Interviewer: The target is a Flammeovirgaceae protein containing the N-terminal domain of HsdR, a type I restriction enzyme subunit.

Target sequence: MKLNLPPFDHKLQKREGKIYILDIIRKKYVLLFPEEWVRQHFIHFLLNEDYPKSLIQIEKGHQYNTLKRRTDLVAYSRNGKPFLLVECKAPHIKMNDAVLKQTMAYNQSYNAPFACVTNGVDHIFLSYNTTTKNYDRINQLPVFAKAL

Starting minibinder, 94 residues: EDDFNLTDEELMKKYAPYFNKEYGLEQLEEMKKVVKEKGLDISFDKAIEILKSLDPDNPEDKNKILKLAQKVMFYYPGLLLYEEDGVFDFKDLN

Predicted starting complex, target first:
């Protein structure tokens, strides 16, 4: 499936009938599956939008309302605080209210001013409004360099 | 630490949340869309029928579900990259 994200020069290895993709953040090859395909594209999208590579992390997510950990893509501000939380989904996952609520709940653990949920085809960008204590939907990826 | 240095058992443990009936069915339906979009003559209808028939509460069926979900998860990226990176044989899914 073609994603609505810029293509990038991906590095692949094939071994024993499986495909692995180089993750330049974690500096290792990871098993390629649909969600990882989206995550790797979004990492390179952030780099194209002048997010500093050194401030992008892939973290084991906090246990929130579940017994399972998740893999989180987080961009940090230059002061070391979370700036953008990105939740990546496989391309076939529909972007509905349940997905948005899950993303908002995860951001409570990070307290990032911005969040994104994406399946690589549709992207929903959110900005936390401290006055209303609620998220506003915004039309594009937040600009990194000048706002911080 | 690279995933390709892990055994199949280690990979199954690491990616266990993805090895279930519901995930396998979702991925097979997505693969059908991809083959249609790419104009490929590959059918997943038999694999979908088999997976739908399996009962996750039956121990023998549970093992078959895990194996089929594993094949789906490991082979789907090959379908996505089919035209760029050569051909994966998907006959084992039918």
């Amino acid at each position: 499936m073609k994603l609505n994200l810029p293509p990038f020069d991906h590095k692949l290895q094939k071994r024993e009938g499986k495909i692995y993709i180089l993750d330049i953040i974690r500096k290792k090859y990871v098993l390629l599956f649909p969600e990882e395909w989206v995550r790797q594209h979004f990492i390179h999208f952030l780099l194209n939008e002048d997010y500093p590579k050194s401030l992008i992390q892939i973290e084991k997510g906090h246990q929130y309302n579940t017994l399972k950990r998740r893999t989180d893509l987080v961009a940090y501000s230059r002061n070391g605080k979370p700036f953008l939380l990105v939740e990546c989904k496989a391309p076939h996952i529909k972007m509905n209210d349940a997905v948005l609520k899950q993303t908002m709940a995860y951001n409570q653990s990070y307290n990032a001013p911005f969040a994104c949920v994406t399946n690589g085809v549709d992207h929903i960008f959110l900005s936390y409004n401290t006055t209303t204590k609620n998220y506003d939907r915004i039309n594009q990826l937040p600009v990194f360099a000048k706002a911080l | 630490e690279d995933d390709f240095n892990l055994t199949d058992e280690e990979l199954m443990k690491k990616y266990a949340p993805y090895f279930n009936k519901e995930y396998g069915l979702e991925q097979l339906e997505e693969m059908k869309k991809v083959v249609k979009e790419k104009g490929l003559d590959i059918s997943f209808d038999k694999a979908i029928e088999i997976l739908k028939s399996l009962d996750p509460d039956n121990p023998e069926d549970k093992n078959k579900i895990l194996k089929l979900a594993q094949k789906v998860m490991f082979y789907y990226p090959g379908l996505l990259l089919y035209e760029e990176d050569g051909v994966f044989d998907f006959k084992d899914l039918n």

What does the site look like?

Designer: It combines strands and loops around target Lys18, Ile19 and Tyr29 with a hydrophobic stretch from Leu31 to Pro34, near Trp37 and His92. The binder meets it mainly with its N-terminal loop and its first and fourth helices. All structures and effects on binding here are inferred by computation, not observed.

Interviewer: The first step is Pro77→Val + Asp85→Phe, both in the binder's fourth helix. Pro77 rests on target Leu32 and Phe33, while Asp85 has no steady partner. What happens?

Designer: The pair is predicted to stabilize the complex and becomes the reference, on which later substitutions are made. The pose shifts, Val77 adds target Pro34, and Phe85 meets target His10 and Trp37. Replacing a helix proline or adding nonpolar contact could each help.

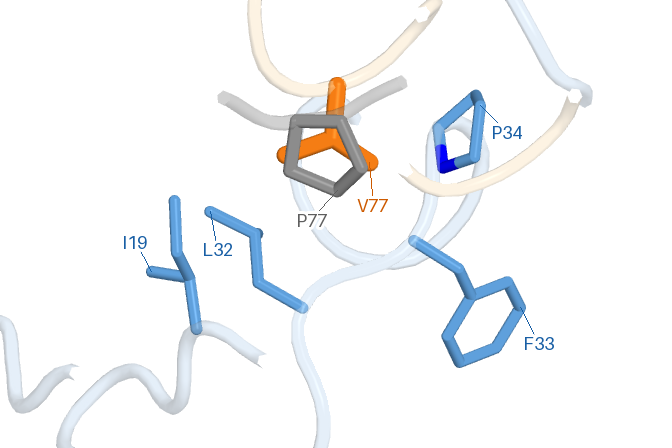
Pro77→Val with target Ile19, Leu32, Phe33 and Pro34; the old side chain is gray, the new one orange and the target's residues blue. These views use one predicted model apiece and draw its polar contacts as dashes; only those that persist from model to model count as bonds in the text.

Interviewer: What about Val77→Phe, where valine touches target Leu32, Phe33 and Pro34?

Designer: It ranks far worse. The ring keeps those partners, but the pose moves and binder Tyr76 loses its hydrogen bond to the backbone of target His92. The space probably suits a smaller side chain.

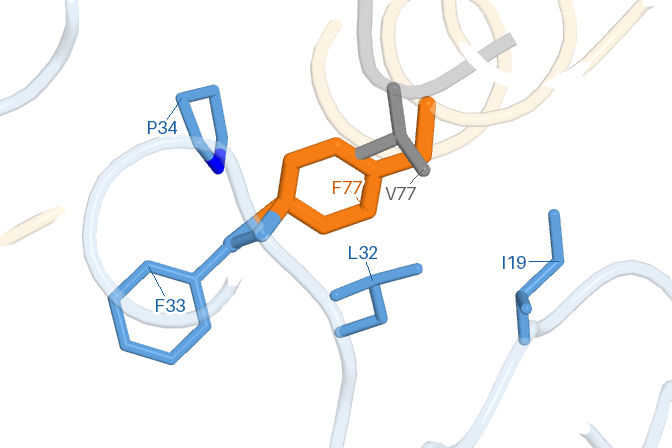
Val77→Phe with target Ile19, Leu32, Phe33 and Pro34.

Interviewer: Gln27→Asn + Val77→Ile changes that same valine, along with a second-helix glutamine lying against target His92. How does it fare?

Designer: The calculation strongly disfavors it and cannot place the binder reliably. Isoleucine may crowd the site, or asparagine may fall short of His92; the effects cannot be separated.

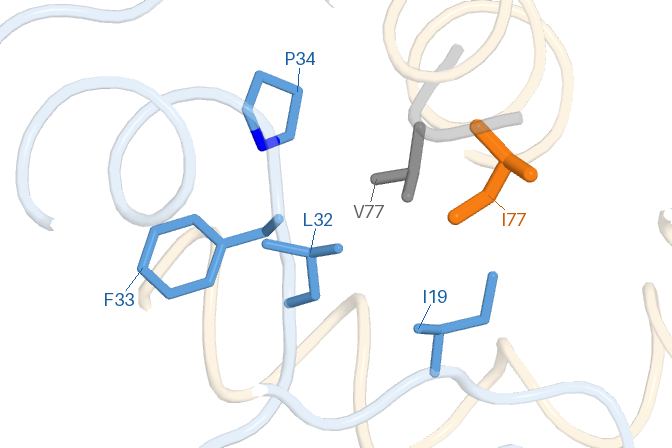
Val77→Ile, laid onto the earlier pose, with target Ile19, Leu32, Phe33 and Pro34.

Interviewer: Take Tyr18→Asp + Phe74→Asp. In the first helix, Tyr18 touches target Phe33 and hydrogen-bonds to Glu35; in the fourth, Phe74 covers target Lys18 and Leu31.

Designer: That underperforms in silico. Both aspartates only graze the target, and the binder's N-terminal loop loses hydrogen bonds to the backbone of target Tyr29. Short, charged groups probably cannot replace the rings' nonpolar surface.

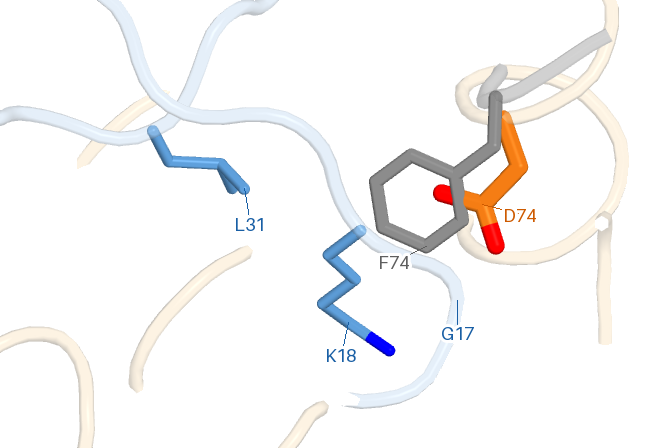
Phe74→Asp with target Gly17, Lys18 and Leu31.

Interviewer: And Gln27→Glu + Val77→Asn, changing the residues against target His92 and the Leu32 to Pro34 stretch?

Designer: It ranks far below the reference, with no dependable pose. A polar amide on that hydrophobic stretch is a plausible cost, though the new charge may matter too.

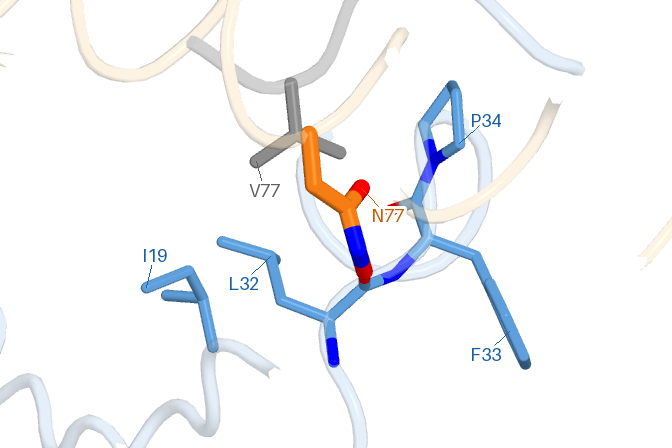
Val77→Asn with target Ile19, Leu32, Phe33 and Pro34.

Interviewer: In Glu26→Asp + Leu80→Ser, the glutamate only brushes target His92 and Ile93, while the leucine sits against target Pro34, Trp37 and Pro91. What follows?

Designer: The pair is predicted to destabilize the complex greatly, and its placement is uncertain. Serine would leave those rings poorly covered, although this step does not isolate it.

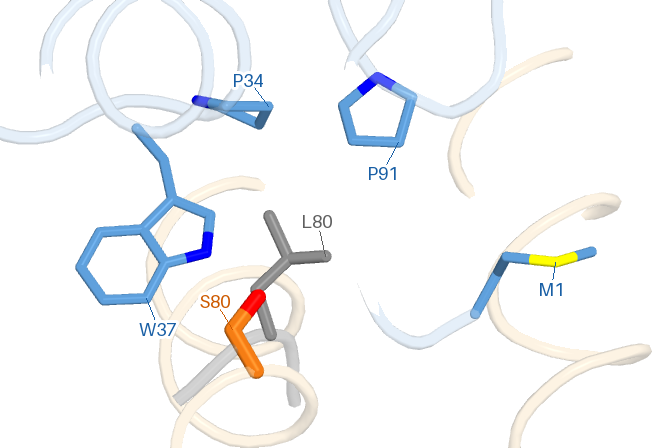
Leu80→Ser, laid onto the earlier pose, with target Met1, Pro34, Trp37 and Pro91.

Interviewer: Asn63→Lys + Asp92→Tyr alters a fourth-helix residue and one in the binder's C-terminal loop. Neither has a steady target contact.

Designer: The calculation favors this pair, which becomes the reference. Lys63 remains without a partner. Tyr92 lies on target Lys14, Gly17, Lys18 and Ile19 and hydrogen-bonds to the backbone of Arg15, Gly17 and Lys18. That new anchor is a plausible explanation, though the lysine's share is unknown.

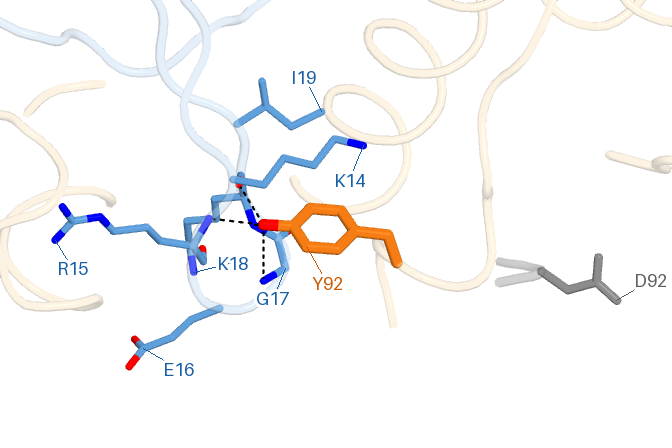
Asp92→Tyr, with the old binder laid onto the new pose, beside target Lys14 through Ile19.

Interviewer: Asp2→Glu + Tyr92→Leu replaces that tyrosine on the target's turn, plus an N-terminal aspartate bonded to the backbone of target Tyr29. Where does it rank?

Designer: Worse. Glu2 merely touches target Lys28, and Leu92 keeps only target Lys14, with a backbone hydrogen bond. Both positions give up their earlier hydrogen bonds, so either could be responsible.

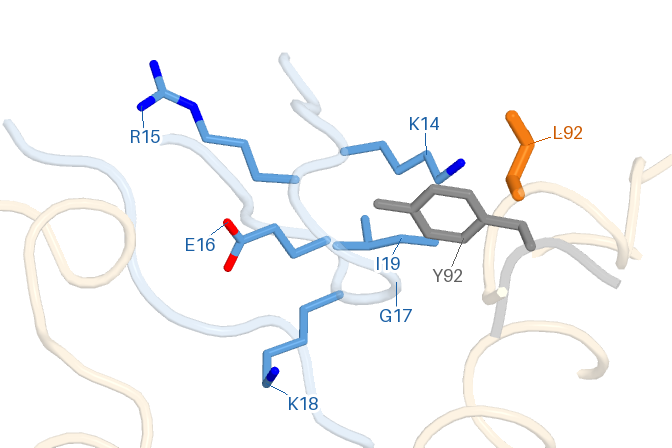
Tyr92→Leu with target Lys14 through Ile19.

Interviewer: What of Asn20→Asp, at a binder loop position with no regular partner?

Designer: It is disfavored by the calculation. Asp20 forms a salt bridge with target Arg69, but binder Tyr92 loses hydrogen bonds and binder Leu80 leaves target Pro91. The new ion pair may not repay those losses.

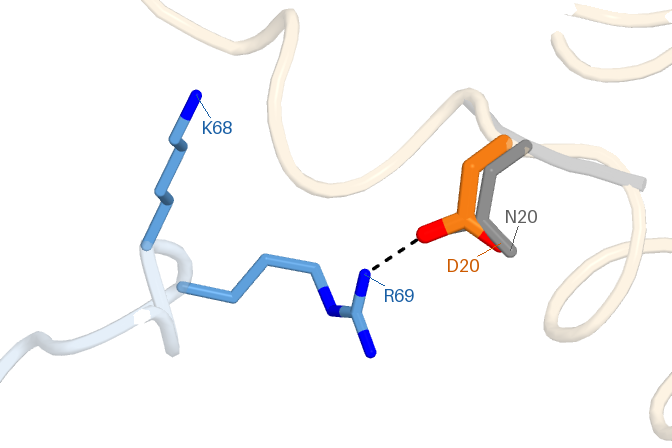
Asn20→Asp with target Lys68 and Arg69.

Interviewer: Leu81 in the fourth helix nestles against target Ile19, Leu32 and Trp37. What does Leu81→Phe do?

Designer: It underperforms badly in silico. The ring retains those neighbors, yet binder Val77 loses target Pro34 and binder Tyr76 loses its bond to target His92. The added bulk probably disturbs the helix's seating.

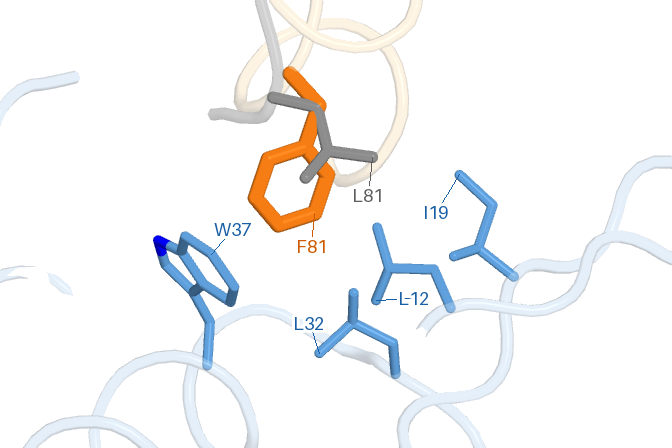
Leu81→Phe with target Leu12, Ile19, Leu32 and Trp37.

Interviewer: Consider Leu80→Gln + Glu83→Pro. The leucine covers target Pro34, Trp37 and Pro91, and the glutamate bonds to the backbone of target Met1.

Designer: This ranks much worse. Gln80 abandons the rings to bond with Met1, and Pro83 has no lasting contact. Lost hydrophobic packing and a proline within the helix are both likely costs.

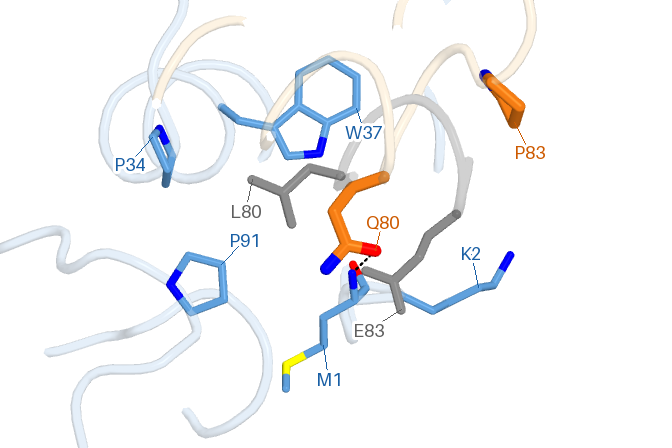
Leu80→Gln + Glu83→Pro with target Met1, Lys2, Pro34, Trp37 and Pro91.

Interviewer: Binder Phe85 now leans on target His10. How does Phe85→Asn compare?

Designer: It outperforms the reference in silico and takes its place. Asn85 hydrogen-bonds to His10, binder Glu84 gains target Pro7 and a hydrogen bond to His41, and binder Leu81 reaches target Leu12. A small polar group seems to suit this edge and let its neighbors settle. So the first step's gain need not have come from phenylalanine.

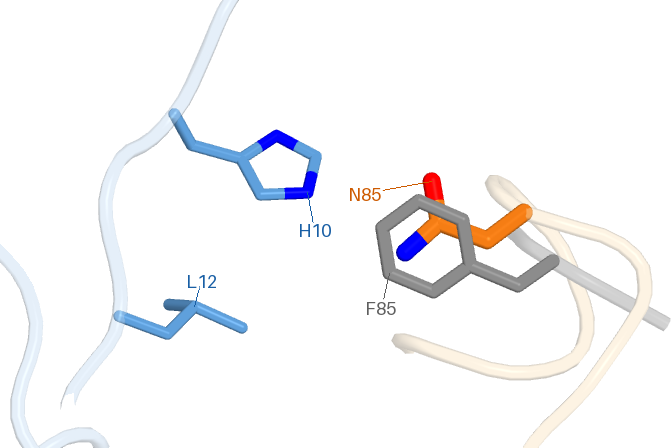
Phe85→Asn with target His10 and Leu12.

Interviewer: Then comes Gln27→His + Glu84→Asn. Gln27 touches target His92, while Glu84 contacts target Pro7 and Trp37 and bonds to His41.

Designer: A large destabilization is predicted. His27 still meets target His92, but Asn84 keeps only Trp37, probably being too short for His41. Every variant at binder position 27 includes another substitution, so its own role stays unresolved.

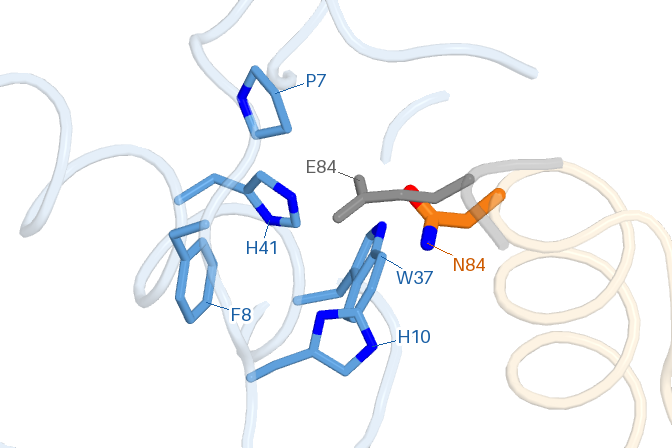
Glu84→Asn with target Pro7, Phe8, His10, Trp37 and His41.

Interviewer: What about Asp3→Tyr + Leu80→Phe? Asp3 touches target Tyr20 and Val30 and bonds to the backbone of Tyr29 and Leu31; Leu80 lies on target Pro34, Trp37 and Pro91.

Designer: The calculation heavily disfavors it. Phe80 keeps those partners and adds target Met1, but the pose shifts. Tyr3 loses the hydrogen bonds and meets target Arg15, Tyr20 and Tyr29, apparently displacing binder Phe4. Either larger ring could drive the rearrangement.

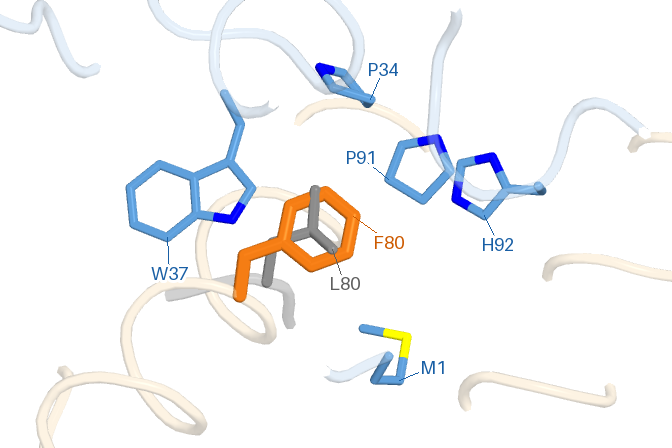
Leu80→Phe with target Met1, Pro34, Trp37, Pro91 and His92.

Interviewer: For Tyr76→Phe + Glu83→Ile, the tyrosine touches target Pro34 and bonds to the His92 backbone, and the glutamate bonds to the backbone of target Met1 and Lys2. What is the result?

Designer: It ranks worse. Both replacements still touch the target, but neither side chain can form those hydrogen bonds, which likely explains the decline.

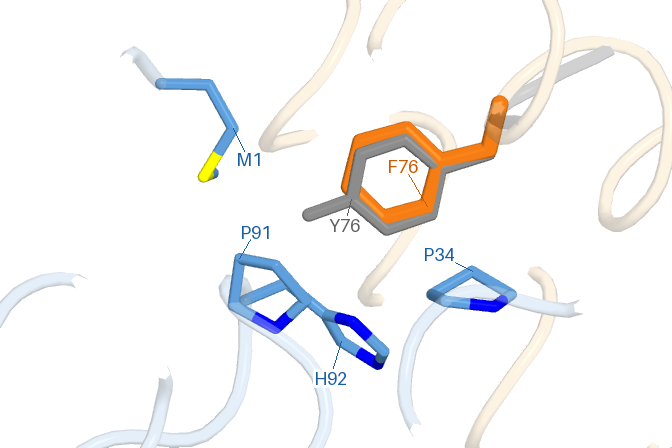
Tyr76→Phe with target Met1, Pro34, Pro91 and His92.

Interviewer: And Val34→Tyr + Phe74→Tyr? The second-helix valine scarcely reaches target Met1, and Phe74 lies on target Lys18 and Leu31.

Designer: The ranking is essentially unchanged, so the reference stays. Tyr34 rests on Met1 and Tyr74 keeps phenylalanine's partners, suggesting that either ring serves there. Binder Glu30 gains a bond to target Met1 while binder Glu83 loses one, perhaps an even trade.

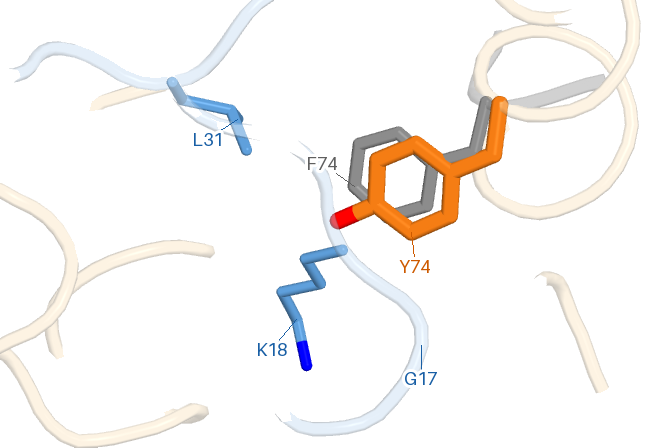
Phe74→Tyr with target Gly17, Lys18 and Leu31.

Interviewer: Phe74→Gln + Leu81→Trp changes that ring on target Lys18 and Leu31, and the leucine on target Leu12, Leu32 and Trp37. How does it do?

Designer: It underperforms by a wide margin in silico. Gln74 bonds to the backbone of target Ile19 and Leu32 but leaves Leu31. Trp81 keeps target Leu12 and trades Leu32 and Trp37 for His10. Like phenylalanine, it may be too bulky, though glutamine could share the blame.

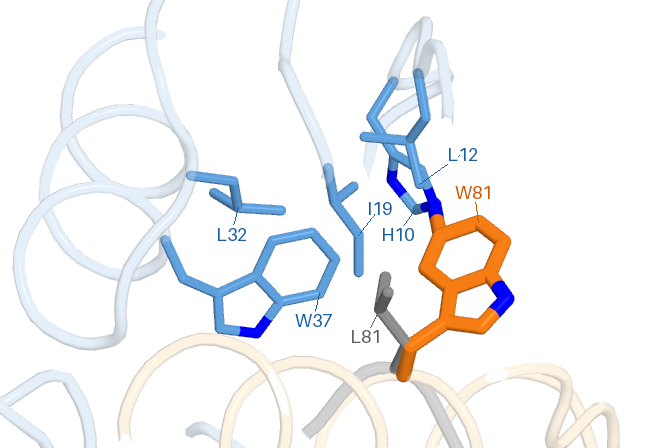
Leu81→Trp with target His10, Leu12, Ile19, Leu32 and Trp37.

Interviewer: What happens with Glu83→Asp, where glutamate bonds to the backbone of target Met1 and Lys2?

Designer: It ranks far worse, although Asp83 keeps those bonds. Binder Pro17 loses target Lys68 and binder Tyr92 loses packing against target Lys18, but the contacts do not explain so large a drop.

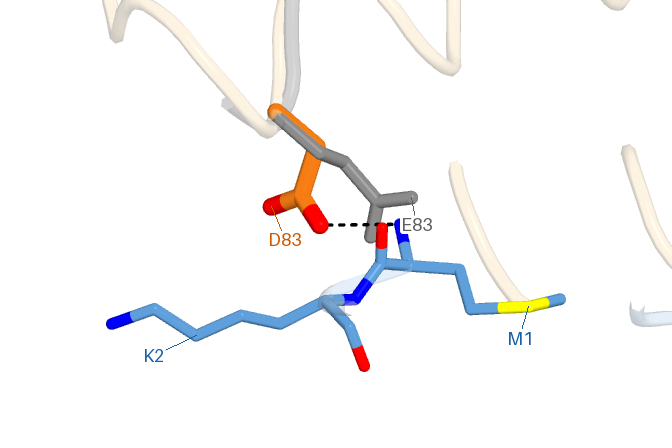
Glu83→Asp with target Met1 and Lys2.

Interviewer: Which design comes out best overall?

Designer: The one carrying Asn63→Lys + Pro77→Val + Asp85→Asn + Asp92→Tyr. It ranks far better than the start, with a confidently predicted interface.

Final sequence: EDDFNLTDEELMKKYAPYFNKEYGLEQLEEMKKVVKEKGLDISFDKAIEILKSLDPDNPEDKKKILKLAQKVMFYYVGLLLYEENGVFDFKYLN

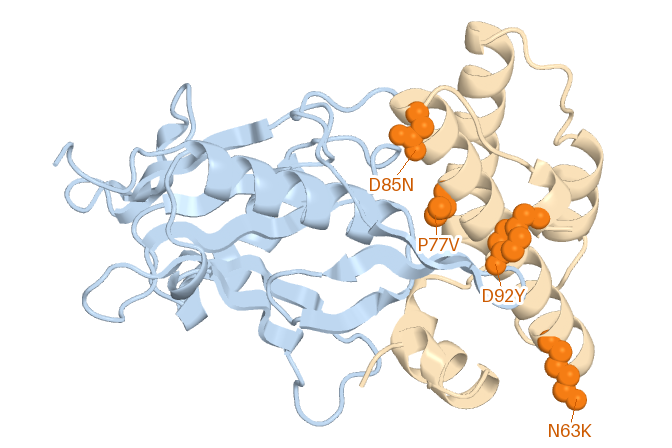
The final complex, target pale blue and binder pale orange, with side chains that differ from the start as orange spheres.

Interviewer: What does this target want from a binder?

Designer: The predictions favor a closely fitted aliphatic core on the fourth helix, with Val77, Leu80 and Leu81 covering target Leu32 to Pro34 and Trp37. They also favor aromatics at binder positions 18 and 74, over target Phe33 and Leu31.

Around that core, they favor hydrogen bonds to the target's backbone from binder Asp2, Asp3, Tyr76, Glu83 and Tyr92, and to its histidines from Glu84 and Asn85. Several of these preferences rest on paired substitutions and are less certain.

The calculations argue against large rings at binder positions 77 and 81, polar groups in the core, shortening Glu83, and gaining a salt bridge at the expense of existing contacts.